The starting design is an antibody Fv set against a largely helical face of NrdH-redoxin from Planctomycetota. No experiments lie behind what follows: structures and effects on binding are all computed.

Target: MKVVLYSRKGCHLCENAEEMLLFHHPAAVTVDIDTAIELKQLYSLRVPVLVIDEQVALEGNFQEHEIVRCLKTLAK

Starting design: VH: EVQLVESGGGLVQPGGSLRLSCAASGFTFSDSRMSWVRQAPGKGLEWVANIFPNGGNTYYLDSLKGRFTISRDNAKNSLYLQMNSLRAEDTAVYYCARDRGPYLSGMDPWGQGTLVTVSS VL: DIQMTQSPSSLSASVGDRVTITCRASQGIDDALAWYQQKPGKAPKLLLYAADNLESGVPSRFSGSGSGTDFTLTISSLQPEDFATYYCQQLGSNPFTFGQGTKVEIK

Structure prediction before any mutation:
Amino acid sequence: MKVVLYSRKGCHLCENAEEMLLFHHPAAVTVDIDTAIELKQLYSLRVPVLVIDEQVALEGNFQEHEIVRCLKTLAK
Amino acid sequence: EVQLVESGGGLVQPGGSLRLSCAASGFTFSDSRMSWVRQAPGKGLEWVANIFPNGGNTYYLDSLKGRFTISRDNAKNSLYLQMNSLRAEDTAVYYCARDRGPYLSGMDPWGQGTLVTVSS
Amino acid sequence: DIQMTQSPSSLSASVGDRVTITCRASQGIDDALAWYQQKPGKAPKLLLYAADNLESGVPSRFSGSGSGTDFTLTISSLQPEDFATYYCQQLGSNPFTFGQGTKVEIK
């Protein structure tokens, strides 16, 4: 299971999402969208974006139980 | 053995301060999200605050924001609650508890609790 | 904030009775709910985690069900040691609020 959080520096929702995600899935990878023009174009208005196995699972203002649901669904 | 032991409770006058401590053993404290929960005499459980691993974000019961500060020292396996401007309604047994690891949605273990009495 | 409403606030039951306690969340929390037992002078004890998963060492007469907003704790055959106060807690979104509690008393 490949878990990626697309994020941006100075984004409070992104910081919260990363913290909740890493508590439940320490192997998750955070990607700063400002490191690539393609990522900025795709995610600038959507961050934080949780991507699991290359599919968007959650975006925007999501809660901890939603992260857990997505992780449990794919762990099965 | 996994254990949590609270200390620092006692009698304090209104407007006073106390600092509670919670000593952890038997698990990787630095990876754990930790909570304080209180219970006034004869009343139910009330969640107070939590703190994410590595001294990350803290969350508080709204009515306590600005008066209470949760903190941790991972080198000492210790959780703290600094309580300022104490009021009679803060009289309670204060428990520390560990959030169970990933996906598990529950708190275990709990400490034995420490009594804080705010009275003239 | 998510409010948790427990019912009943108290009940009286006899040894051997089937006891049901319900908990309702003001918003959906998936299965992010825990049940605790507390006896006087003691810390709460985790009974069930993630709504329906029995904690190690907890007797199988305890079971949980529900998802979303409506949750149930069931004790299939009440034993003398089960007279206590029971709490639900949501862990779906901070702050992680508790229900008001249900006191189970001997009849």
């Amino acid at each position: 299971m490949k878990v990626v959080l697309y994020s941006r520096k100075g984004c409070h929702l992104c910081e919260n999402a990363e913290e909740m995600l890493l508590f439940h899935h320490p192997a998750a990878v955070t990607v700063d969208i400002d490191t690539a023009i393609e990522l900025k174009q795709l995610y600038s208005l959507r961050v934080p974006v949780l991507v699991i196995d290359e599919q968007v699972a959650l975006e925007g203002n999501f809660q901890e139980h939603e992260i857990v649901r997505c992780l449990k669904t794919l762990a099965k | 053995e996994v254990q949590l032991v609270e200390s620092g409770g006692g009698l304090v006058q209104p407007g006073g301060s106390l600092r509670l401590s919670c000593a952890a053993s038997g698990f990787t404290f630095s990876d754990s999200r930790m909570s304080w929960v209180r219970q006034a005499p004869g009343k139910g459980l009330e969640w107070v605050a939590n703190i994410f691993p590595n001294g990350g974000n803290t969350y508080y019961l709204d009515s306590l924001k600005g008066r209470f500060t949760i903190s941790r020292d991972n080198a000492k396996n210790s959780l703290y609650l600094q309580m300022n401007s104490l009021r009679a309604e803060d009289t309670a047994v204060y428990y520390c508890a560990r959030d169970r690891g990933p996906y598990l949605s529950g708190m275990d273990p709990w400490g034995q609790g420490t009594l804080v009495t705010v009275s003239s | 904030d998510i409010q948790m409403t427990q019912s009943p606030s108290s009940l009286s039951a006899s040894v051997g009775d089937r006891v049901t306690i319900t908990c309702r969340a003001s918003q959906g929390i998936d299965d992010a709910l825990a049940w605790y037992q507390q006896k006087p002078g003691k810390a709460p004890k985790l009974l069930l985690y993630a709504a329906d998963n029995l904690e190690s060492g907890v007797p199988s007469r305890f079971s949980g069900s529900g998802s979303g907003t409506d949750f149930t704790l069931t004790i299939s055959s009440l034993q003398p040691e089960d007279f206590a106060t029971y709490y639900c807690q949501q862990l779906g979104s901070n702050p992680f609020t508790f229900g008001q509690g249900t006191k189970v008393e001997i009849k």

Numbering is sequential along each chain, not by an antibody scheme. Binder residues are marked heavy or light; unmarked residues are the target's. The heavy loops cover E19, M20, F23 and H24 and reach E64 and L71, while the light loops meet Q63, H65, R69 and K72. Each round alters the baseline, the best design so far.

Round 1. Heavy F52, in CDR-H2, packs against E19, M20 and F23. What does heavy F52I do?

Result: It is predicted to bind far worse, and no reliable pose emerges. Branched isoleucine probably cannot replace the ring's broad, flat surface.

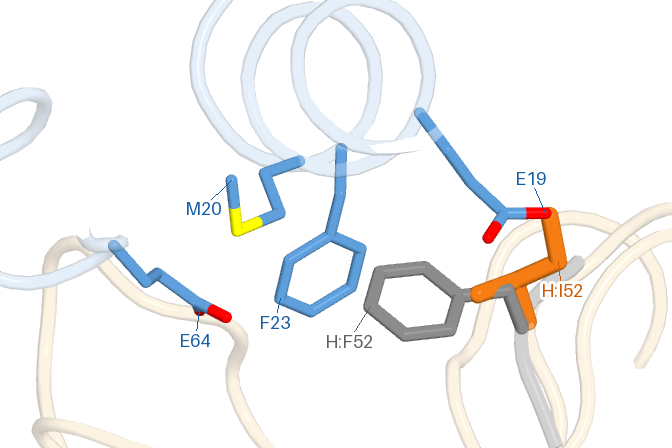
Heavy F52I, overlaid on the earlier pose, near E19, M20, F23 and E64, with the old side chain gray, the new one orange and the target blue. Here and below, any dashes link polar atoms that lie close in one sampled model; the description keeps to bonds found in a majority of the models.

Round 2. Heavy Y59 grazes N16, heavy R100 has no stable contact, and light G92 hydrogen-bonds to H65, backbone to backbone. How does heavy Y59W/R100Y with light G92I fare?

Result: It comes out far behind in the prediction. Heavy W59 has no lasting contact, heavy Y100 only brushes F23 and H24, and light I92 packs on H65 without the bond. Lost backbone bonds, also at heavy Y103 and light G28, may contribute.

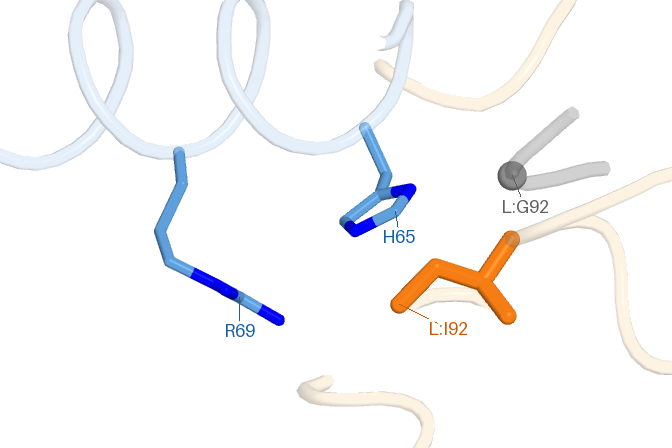
Light G92I beside H65 and R69.

Round 3. Heavy Y103 contacts H24 and L71, light I29 skims H65, and light D30 hydrogen-bonds to H65 and salt-bridges R69. What follows from heavy Y103V with light I29L/D30F?

Result: The set is predicted to weaken binding greatly. Heavy V103 and light L29 hold no steady contact, and light F30 lies against K72. Losing both aromatic packing and a charge pair is a plausible cause.

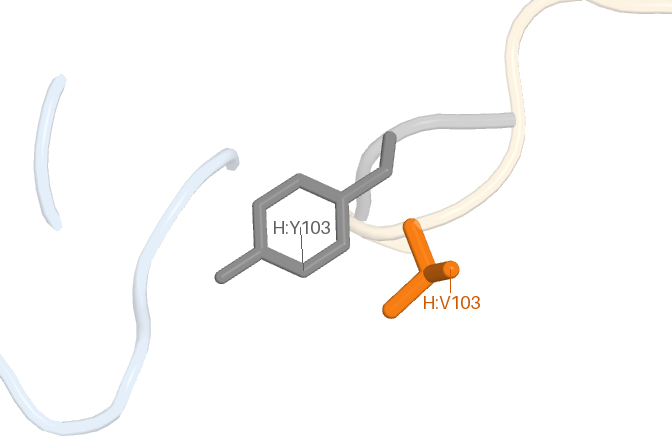
Heavy Y103V, with the old binder overlaid on the new pose and no target residue near enough to draw.

Round 4. What about light D30Y alone, at the CDR-L1 position that holds H65 and R69?

Result: It underperforms by a wide margin in silico. Tyrosine packs on and hydrogen-bonds to R69, but the salt bridge and H65 contacts vanish. Like phenylalanine, it lacks the negative charge this site seems to favor.

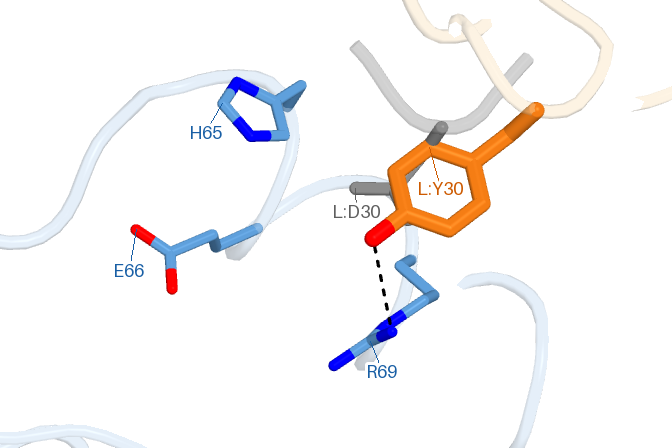
Light D30Y among H65, E66 and R69.

Round 5. Heavy P102, in CDR-H3, rests on H24. How does heavy P102L compare?

Result: It is predicted to bind better and becomes the baseline. Leucine still packs on H24, while heavy Y103 stops doing so. These contacts do not explain the gain.

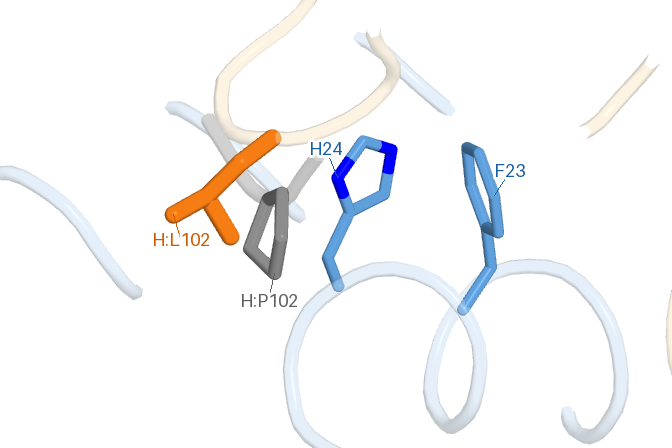
Heavy P102L near F23 and H24.

Round 6. Heavy F52 covers E19, M20 and F23, heavy G101 makes a backbone hydrogen bond to H24, and light N94 has no stable contact. What comes of heavy F52Y/G101P with light N94P?

Result: The combination is predicted to destabilize the complex severely. Heavy Y52 adds a hydrogen bond to E64, heavy P101 packs on F23 and H24, and light P94 meets M20. Losses may outweigh these gains: heavy Y59 no longer bonds to E19, and heavy Y103 releases H24 and L71.

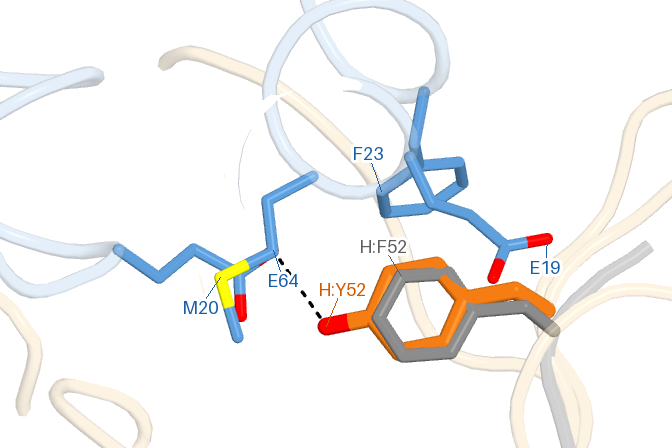
Heavy F52Y with E19, M20, F23 and E64.

Round 7. Heavy R33, in CDR-H1, packs on F23 and salt-bridges E64. Heavy Y103 now contacts H24, V68, L71 and K72, and light G92 bonds to the backbone of E64 and H65. How does heavy R33S/Y103R with light G92A fare?

Result: It falls far behind in the prediction, with no dependable pose. Serine cannot form the salt bridge, and arginine may be repelled by K72, but neither effect is isolated.

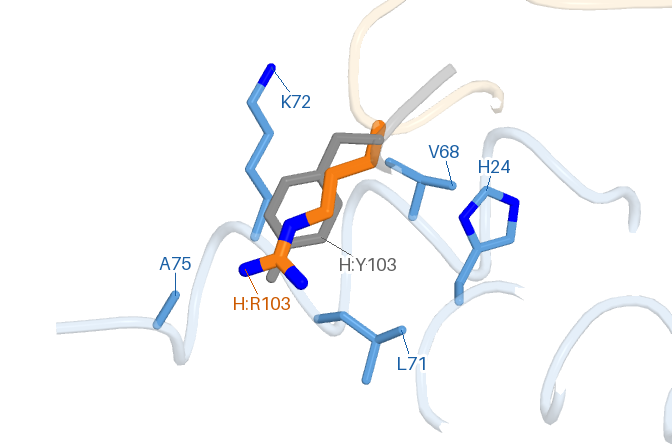
Heavy Y103R near H24, V68, L71, K72 and A75.

Round 8. Heavy R33 holds F23 and E64, heavy G101 bonds to H24, and heavy L104 packs on H24, E64, H65 and V68. What does heavy R33Y/G101P/L104H do?

Result: Binding is predicted to be much worse, and the pose is again uncertain. As in round 7, the positive charge facing E64 is gone, a possible common cause.

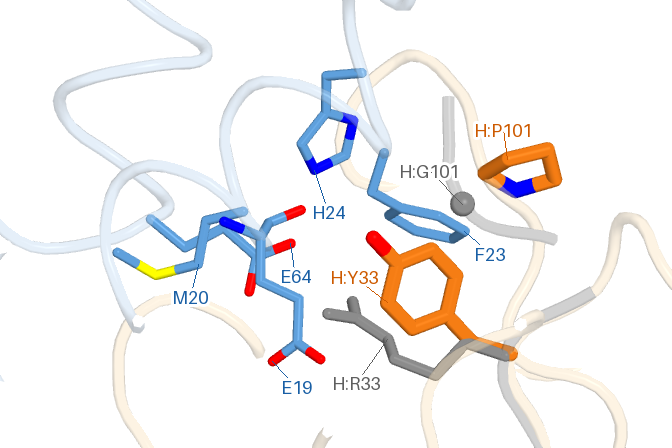
Heavy R33Y/G101P, overlaid on the earlier pose, near F23, H24 and E64.

Round 9. Heavy G55, in CDR-H2, has no steady contact, while heavy F52 and heavy G101 sit as in round 6. What happens with heavy F52Y/G55R/G101P?

Result: The trio outperforms the baseline in silico and replaces it. Heavy Y52 and heavy P101 add the same contacts as before. Heavy R55 salt-bridges E15 and E18, and the backbone of heavy residues 54 to 56 bonds to E19. The contrast with round 6 suggests that arginine suits this acidic patch, though that round also carried light N94P.

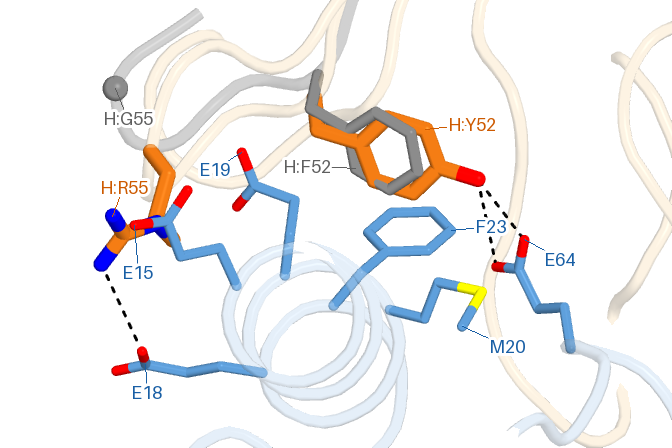
Heavy F52Y/G55R facing E15, E18, E19, M20, F23 and E64.

Round 10. Heavy G56 bonds to E19 through its backbone, heavy Y103 packs on K72, and light A50 grazes K72. How does heavy G56K/Y103S with light A50W compare?

Result: It is predicted to weaken binding. Heavy K56 keeps the bond but gains no salt bridge, heavy S103 loses contact, and heavy P101 leaves H24. Light W50 packs on V68 and K72, apparently too little to compensate.

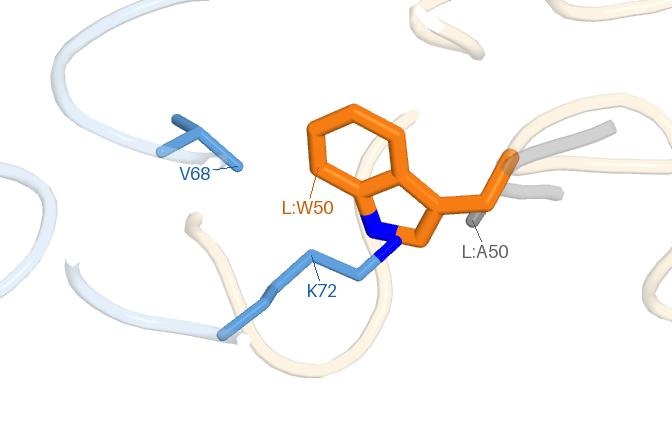
Light A50W beside V68 and K72.

Round 11. Light N94, in CDR-L3, now just brushes E64. What does light N94P do alone?

Result: Predicted binding is about the same, so the baseline stays. Proline packs on M20 and light Q27 bonds to Q63, to no clear benefit. This change alone thus seems an unlikely explanation for round 6.

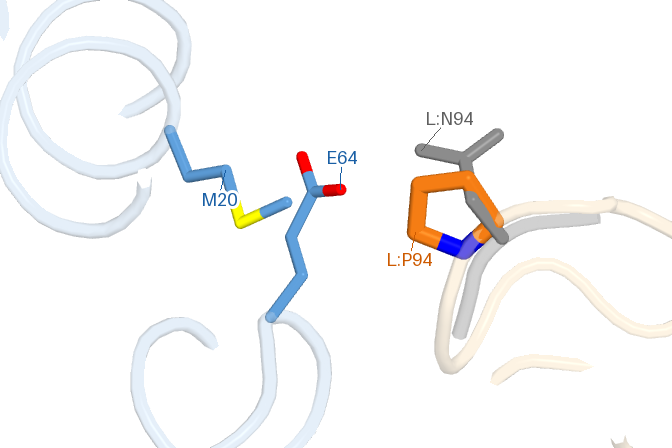
Light N94P near M20 and E64.

Round 12. Heavy Y52 packs on E19, M20, F23 and E64 and hydrogen-bonds to E64. What is the effect of heavy Y52G?

Result: It comes out behind in the prediction. Glycine hardly reaches E19, and new contacts from heavy N54 to E19 and heavy D99 to F23 seem not to replace the ring.

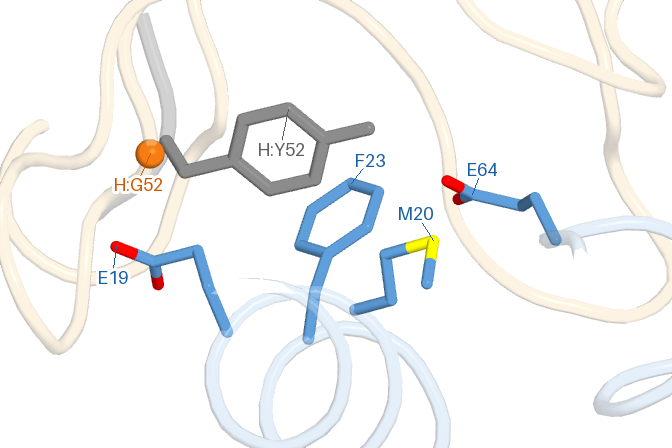
Heavy Y52G with E19, M20, F23 and E64.

Round 13. Heavy D31 skims F23, heavy R33 holds F23 and E64, and heavy L104 now has no stable contact. How does heavy D31K/R33K/L104H fare?

Result: It is predicted to stabilize the complex and is carried forward. Heavy K33 keeps the packing and salt bridge, unlike the uncharged replacements. The other two positions gain no contacts, while heavy L102 picks up K72. Added positive charge may suit the nearby glutamates, but no single change can be credited.

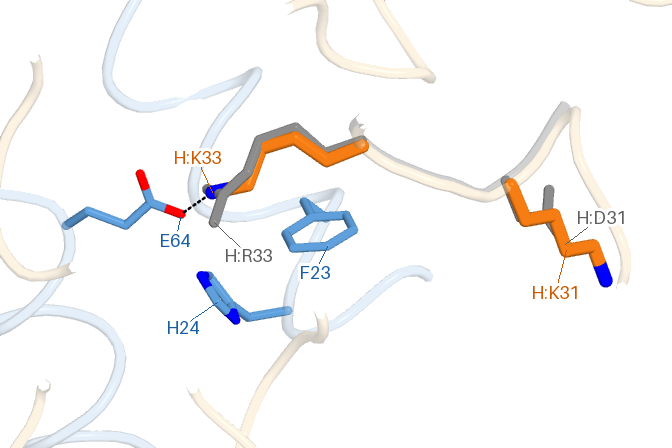
Heavy R33K/D31K near F23, H24 and E64.

Round 14. Heavy D99 grazes F23, heavy P101 packs on F23 and H24, and light G92 bonds to the backbone of E64 and H65. What follows from heavy D99F/P101L with light G92P?

Result: It underperforms heavily in silico. Heavy F99 still only grazes F23, heavy L101 loses H24, and light P92 merely packs on H65. Proline lacks an amide hydrogen and constrains the loop, which may explain the missing backbone bonds.

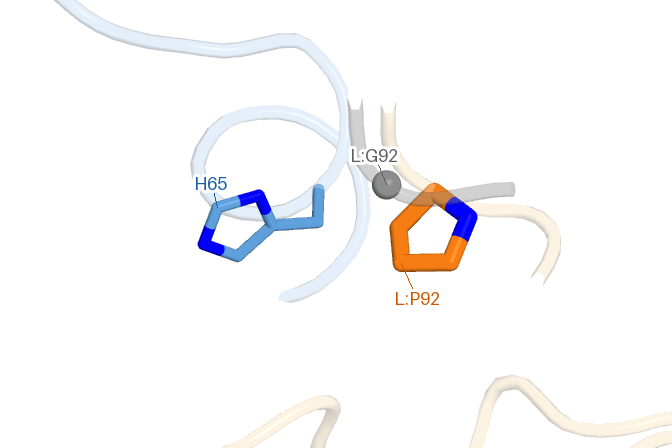
Light G92P against H65.

Round 15. Heavy Y52 lies against E19, M20 and E64, still bonding to E64. What does heavy Y52L do?

Result: It is predicted to bind far worse. Leucine keeps E19 and M20 but loses E64, while heavy N54 and heavy R55 lose packing on L22, E15 and E18. An aromatic ring may position the whole loop, though the contacts leave unclear why glycine seemed to cost less.

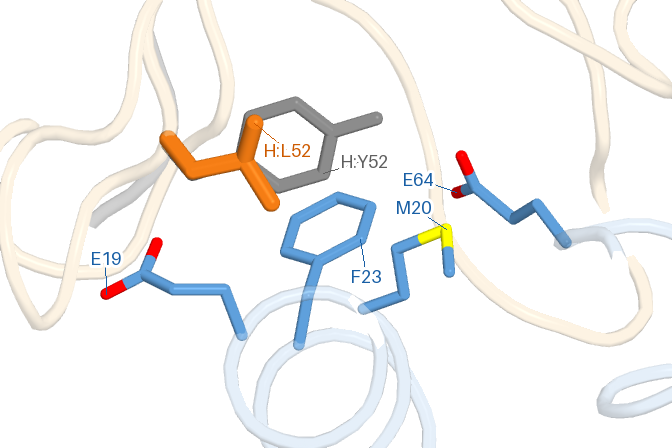
Heavy Y52L with E19, M20, F23 and E64.

Round 16. Heavy P53 packs on F23, light G28 makes a backbone bond to H65, and light G92 bonds to E64 and H65. How does heavy P53N with light G28Y/G92M compare?

Result: Binding is predicted to weaken. Heavy N53 trades F23 for a backbone bond to E19, and heavy R55 loses its bridge to E18. Light Y28 has no lasting contact, and light M92 only packs on H65. Side chains at these glycine positions may hinder close backbone approach.

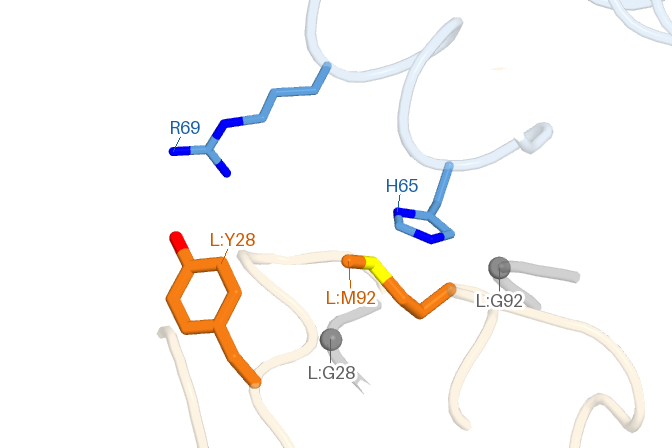
Light G92M/G28Y near H65 and R69.

The best design is that of round 13, carrying heavy D31K/R33K/F52Y/G55R/G101P/P102L/L104H and the original light chain. It is predicted to bind far better than the start, with a confidently modelled interface.

Final design: VH: EVQLVESGGGLVQPGGSLRLSCAASGFTFSKSKMSWVRQAPGKGLEWVANIYPNRGNTYYLDSLKGRFTISRDNAKNSLYLQMNSLRAEDTAVYYCARDRPLYHSGMDPWGQGTLVTVSS VL: DIQMTQSPSSLSASVGDRVTITCRASQGIDDALAWYQQKPGKAPKLLLYAADNLESGVPSRFSGSGSGTDFTLTISSLQPEDFATYYCQQLGSNPFTFGQGTKVEIK

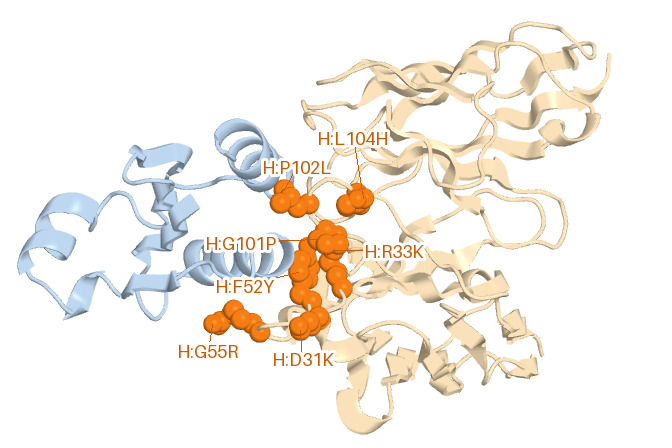
The final complex, with the target pale blue, the binder pale orange and side chains that differ from the start as orange spheres.

For this target, the predictions favor an aromatic ring at heavy 52 over E19 and M20, with tyrosine also reaching E64. They favor complementary charges: lysine or arginine at heavy 33 for E64, arginine at heavy 55 near E15 and E18, and aspartate at light 30 for R69. The best design also pairs light D31 with K72, bonds its CDR-H2 backbone to E19, and covers F23, H24, V68, L71 and K72 with heavy P101, heavy L102 and heavy Y103.

The clearest things to avoid are aliphatic residues or glycine at heavy 52 and aromatics at light 30. Removing the charge at heavy 33, or replacing heavy Y103 or the light glycines at 28 and 92, also looks unfavorable, though those changes were tested only in combinations.